Q: A tryptophan, with a glutamate beside it, marks this site on the RTX toxin-activating lysine-acyltransferase from Betaproteobacteria.

The target sequence is MTQEADPTDSSLSEDELRHLADLVKTQAKSAIGKLPLLGPVAWLMMRHPNTRHISLSDLEWRVMPALVLEQAKLFMREGMPLAFVSWARLSEDAALRFRTGPHRLAQADWQSGDQVWLADVFTPFGGAAELIKDLRENVFSGEAVHQLGPVMGDGLAQVVRWEALAAEPAPEPASEPEPAASEPAV

The starting minibinder, 91 residues long, is DANYEMFLAINYLEGQMNFVMDPVAGDPDMSASGVAAYAKEARIIKAIRKYFINELEDSGDDSPEAQANLARLRAQYKEARDFLRELAASR

How is each replacement judged?

A: Each round compares a variant with the parent sequence, the best design so far. Structures and binding outcomes alike are computed, not measured.

Q: How does I48V, in the binder's second helix, stack up against the parent sequence?

A: Roughly level in predicted binding, so it is not kept. Ile48 rests against the target's Leu20, Ala21 and Val24, while the shorter valine keeps only Ala21, apparently at little cost.

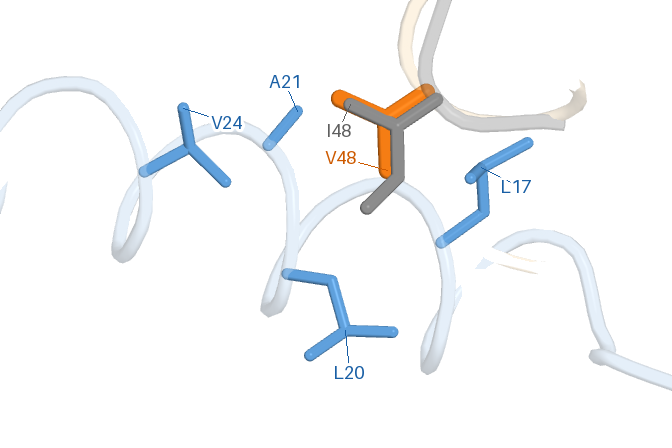
I48V, with the old side chain gray, the new one orange, and target residues Leu17, Leu20, Ala21 and Val24 blue. The close-ups each come from a single predicted structure, whose polar contacts are dashed; the description keeps to bonds found in a majority of the models.

Q: What is Q16R, in the first helix, likely to do to binding?

A: Likely enhance it, so it enters the parent sequence. Both side chains lie against target Gln107. Elsewhere, binder Ser33 gains a hydrogen bond to target Arg97, while binder Tyr12 and Glu41 lose theirs to Gln107. These mixed changes leave the gain unexplained.

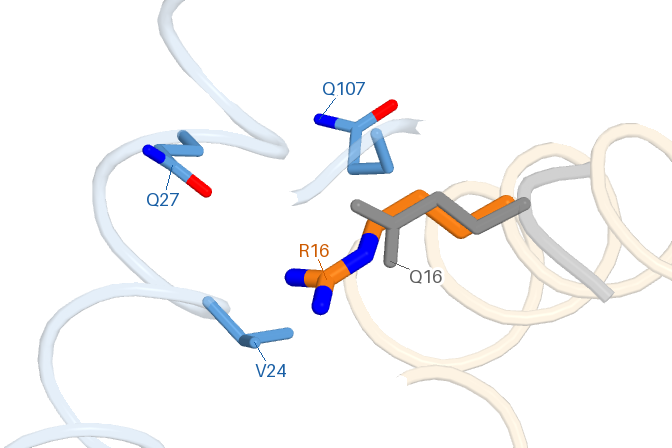
Q16R with target residues Val24, Gln27 and Gln107.

Q: Characterise the outcome of E5S, early in the first helix.

A: Predicted binding is unchanged, and Glu5 stays. The glutamate touches target Lys25 and forms a salt bridge with Lys29, whereas serine only grazes Lys25. That charge pair seems to contribute little.

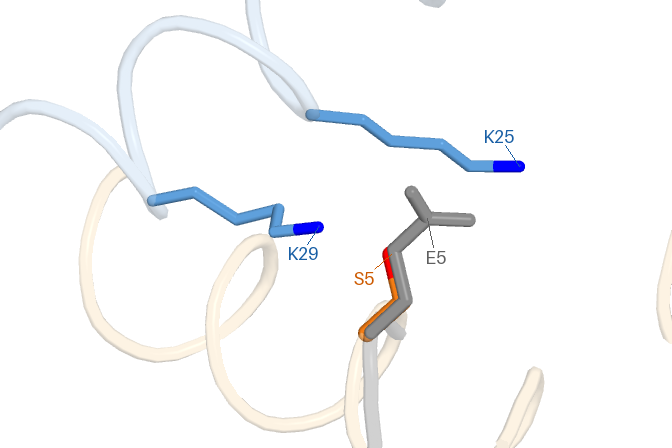
E5S with target residues Lys25 and Lys29.

Q: Is F19Y, farther along that helix, worth pursuing?

A: Not for binding, which is modelled as unchanged. Phe19 meets the target's Glu60, Trp61 and Pro65. Tyrosine adds a hydroxyl but keeps only the Trp61 contact, and it is not adopted.

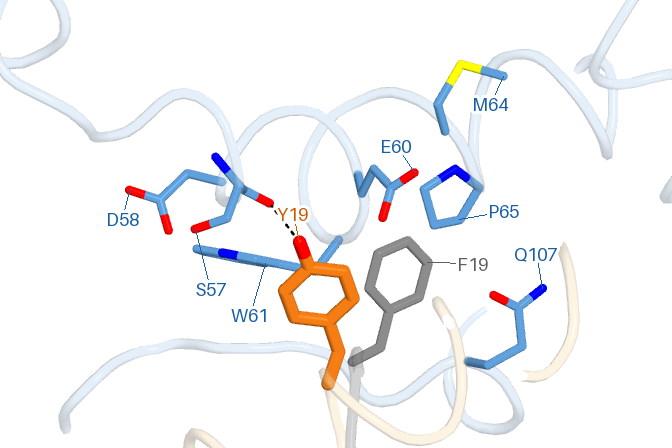
F19Y with target residues including Glu60, Trp61 and Pro65.

Q: How does Y12Q, in the middle of the first helix, compare with the parent sequence?

A: Behind it in predicted binding, so Tyr12 stays. Tyrosine hydrogen-bonds to target Gln27 and covers Ala28, Ala31 and Val68. Glutamine touches only Val24 and Ala28, and binder Ser33 also loses hold of target Arg97. Tyrosine's particular shape and polar tip probably suit this patch.

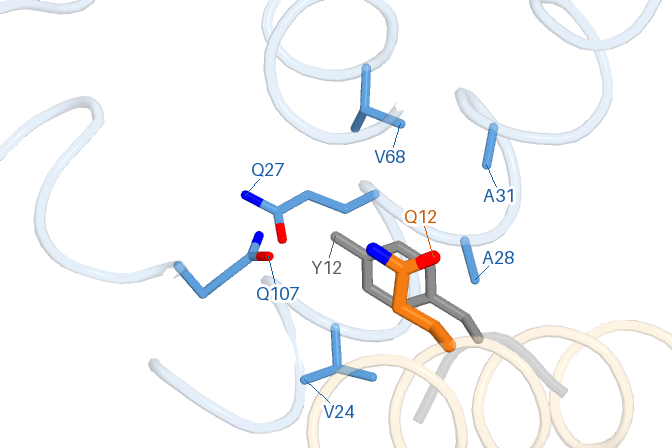
Y12Q with target residues including Val24, Gln27, Ala28, Ala31 and Val68.

Q: What is R43K, in the second helix, likely to do to binding?

A: Likely nothing, and Arg43 remains. Lysine preserves the positive charge and lies along the same target loop residues, Thr8, Asp9 and Ser10.

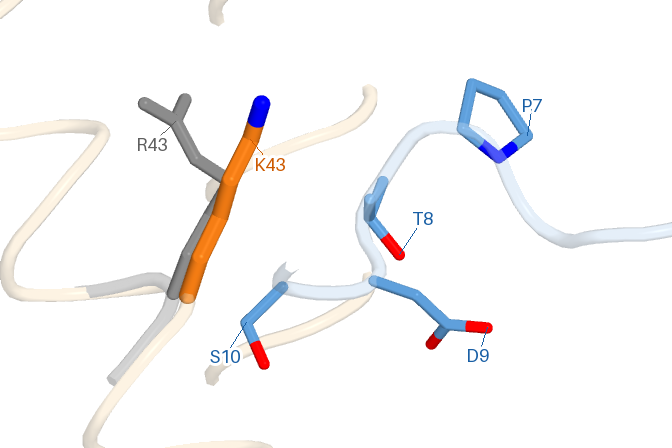
R43K with target residues Pro7, Thr8, Asp9 and Ser10.

Q: Characterise the outcome of F19T, in the first helix.

A: Improved binding is predicted, and it joins Q16R in the parent sequence. Threonine keeps phenylalanine's contacts with target Glu60 and Trp61, gives up Pro65, and hydrogen-bonds through its backbone to Arg104. Binder Ser33 loses its bond to target Arg97. Since tyrosine brings no gain here, a smaller side chain may let the helix settle more comfortably.

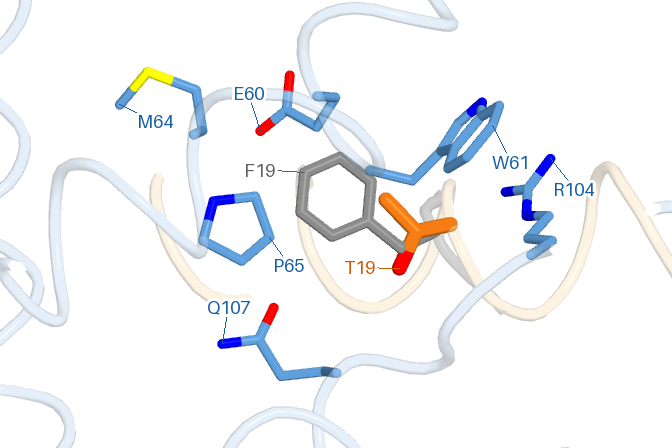
F19T with target residues including Glu60, Trp61, Pro65 and Arg104.

Q: Is L8Y, in the same helix, worth pursuing?

A: Not for binding, where the prediction is about the same, so Leu8 stays. Leucine makes a hydrophobic contact with target Ile32, while tyrosine merely brushes Ala28. The Ile32 contact appears dispensable.

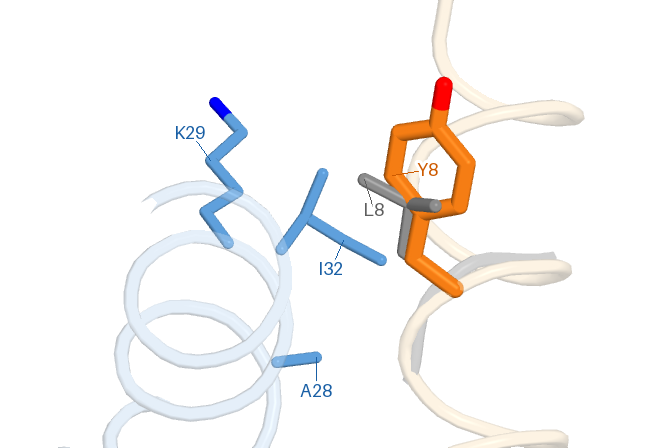
L8Y with target residues Ala28, Lys29 and Ile32.

Q: How does L13T, also in the first helix, stack up?

A: Roughly level in computed binding, and it is not carried forward. Leu13 sits against target Val24, which the smaller, more polar threonine scarcely reaches. Binder Ile48 loses touch with Val24 too, without an evident penalty.

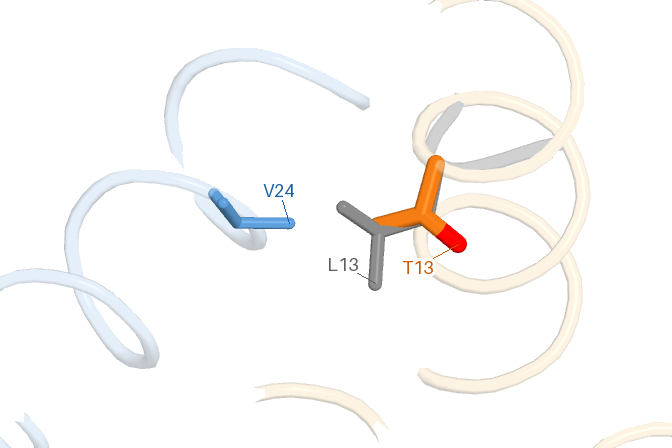
L13T with target residue Val24.

Q: With Thr19 now in the binder, what is R43K likely to do?

A: Again, no change in binding is expected, and Arg43 stays. Lysine keeps arginine's contacts with target Thr8, Asp9 and Ser10 and adds a hydrogen bond to the Pro7 backbone. Such bonds compete with water, which may limit their value.

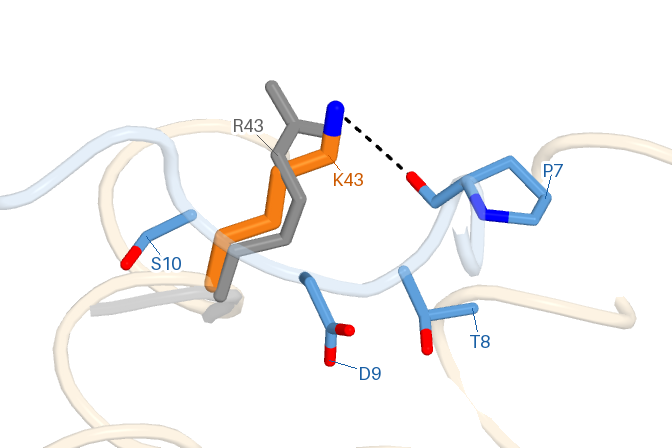
R43K beside the target's Pro7, Thr8, Asp9 and Ser10.

Q: Characterise the outcome of R43E, which reverses that charge.

A: Unchanged predicted binding, so the parent sequence stands. Glutamate loses target Asp9 and only skims Thr8 and Ser10, while binder Ile44 parts from target Leu12. Charge at this position seems to matter little.

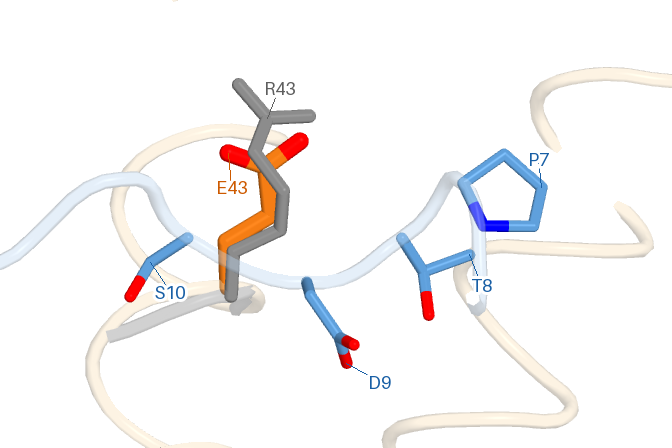
R43E with target residues Pro7, Thr8, Asp9 and Ser10.

Q: Is G15Y, in the first helix, worth pursuing?

A: No, it is predicted to bind worse and is dropped. Gly15 hardly reaches target Glu60, whereas tyrosine touches Glu60 and Met64 and hydrogen-bonds to the Glu60 backbone. However, binder Asp22 comes close to the like-charged Glu60, and binder Thr19 loses its bond to target Arg104. The added bulk may shift the binder unfavorably.

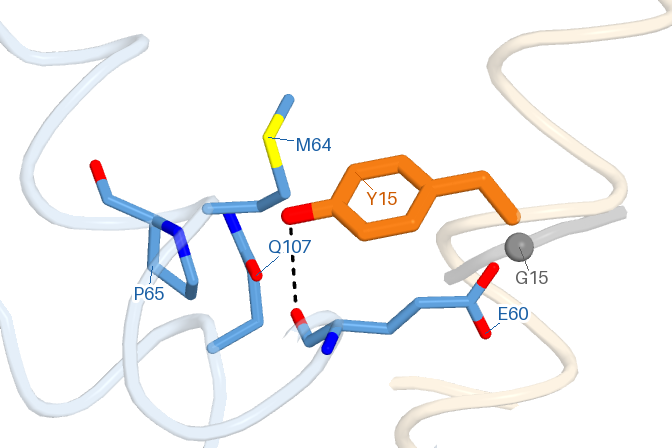
G15Y with target residues Glu60, Met64, Pro65 and Gln107.

Q: How does G15K compare with the parent sequence?

A: Far behind it in predicted binding, so Gly15 stays. In place of glycine's faint contact with target Glu60, lysine hydrogen-bonds through its backbone to Gln107. Some contacts appear elsewhere, but binder Ala9, Tyr12 and Arg16 lose target Lys25, Ala31 and Gln107, respectively. Both rounds suggest that a large side chain here disturbs the seating of the first helix.

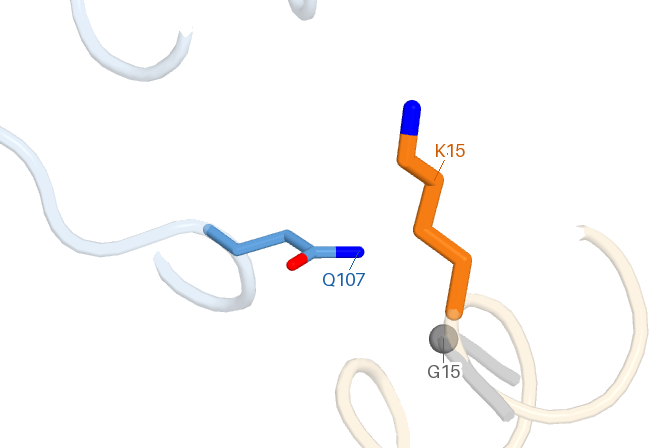
G15K with target residue Gln107, the old binder laid onto the new pose.

Q: What is P23L, late in the first helix, likely to do to binding?

A: Likely enhance it, and the replacement is kept. Proline touches target Arg104, while leucine reaches both Arg104 and Trp61, so its longer hydrophobic side chain plausibly suits the tryptophan ring. Binder Ser33 regains its bond to target Arg97, and binder Glu41 its contact with Gln107. Binder Thr19 loses target Glu60 and the bond to Arg104, so that bond seems inessential.

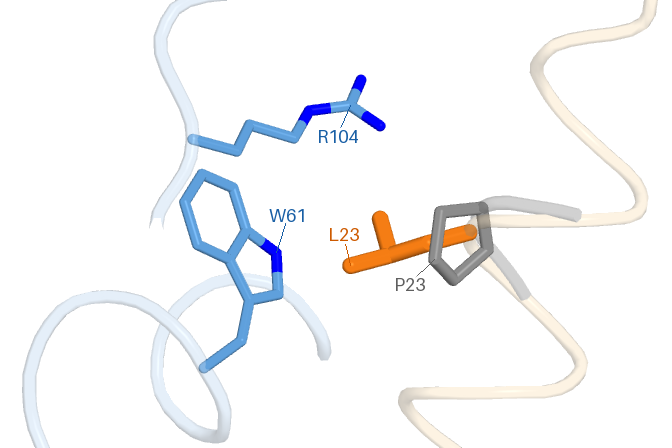
P23L with target residues Trp61 and Arg104.

Q: Characterise the outcome of G34S, in the second helix.

A: Modelled binding is unchanged, and Gly34 remains. Glycine and serine both sit at the fringe of target Arg97, and the added hydroxyl finds no partner on the target.

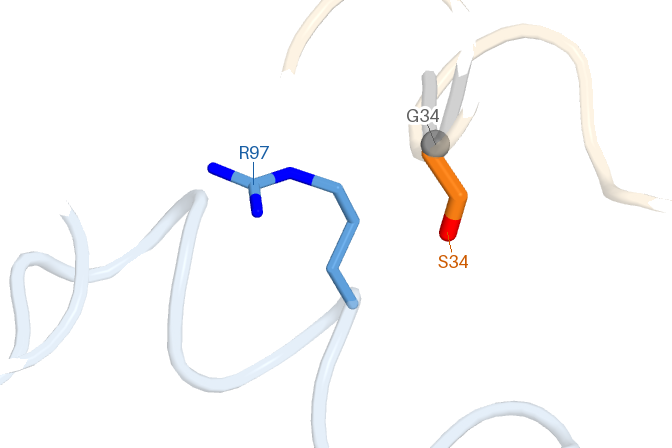
G34S with target residue Arg97.

Q: Is Y12W, in the first helix, worth pursuing?

A: No, it is expected to bind worse, so Tyr12 stays. Tryptophan keeps tyrosine's hydrogen bond to target Gln27 and its contacts with Ala28 and Ala31, and adds Met64 and Val68. The contacts do not explain the decline, though the larger ring may fit less comfortably.

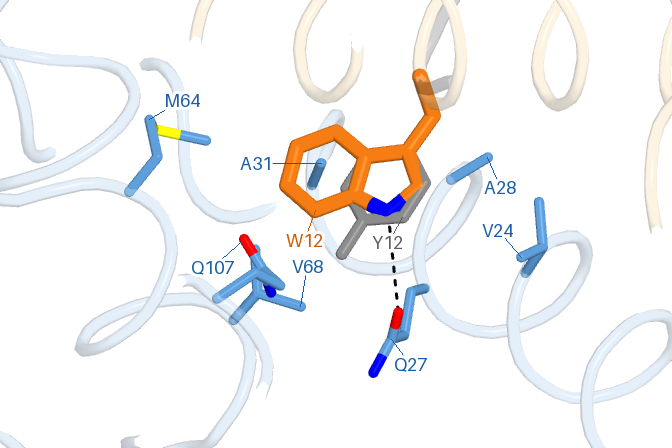
Y12W with target residues including Gln27, Ala28, Ala31, Met64 and Val68.

Q: Which design comes out best overall?

A: The one carrying Q16R, F19T and P23L. It is predicted to bind far better than the start, and its interface is modelled with confidence.

Its sequence is DANYEMFLAINYLEGRMNTVMDLVAGDPDMSASGVAAYAKEARIIKAIRKYFINELEDSGDDSPEAQANLARLRAQYKEARDFLRELAASR

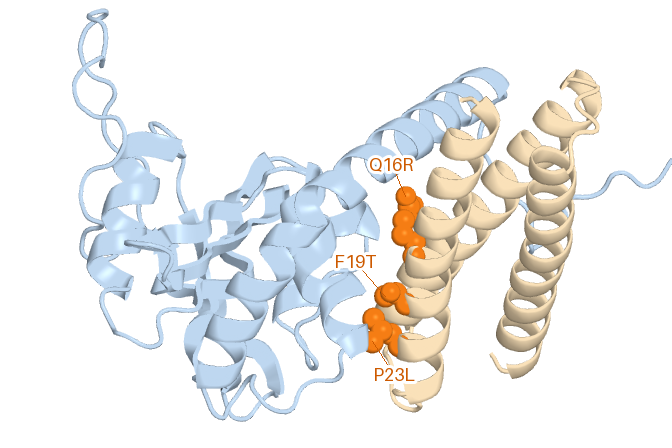
The final complex, with the target pale blue, the binder pale orange, and side chains that differ from the start as orange spheres.

Q: What does this target want from a binder?

A: On the binder's first helix, the predictions favor tyrosine at 12 against target Gln27, Ala28 and Ala31, glycine at 15, and arginine at 16 beside target Gln107. Around target Trp61, they favor a small threonine over an aromatic ring at 19, and a hydrophobic leucine at 23 that also reaches target Arg104.

On the second helix, the aromatic Tyr51 and Phe52 cover the target helix around Ala21, while Lys46 and Glu55 form salt bridges with target Asp9 and Lys25, respectively, though no round tests these positions. Binder positions 5, 8, 13, 34, 43 and 48 tolerate the replacements tried without benefiting.

The predictions argue against large side chains at 15, especially lysine, and against glutamine or tryptophan at 12. They also caution against choosing a replacement just for its extra contacts, since G15Y and Y12W both add some and still fall behind.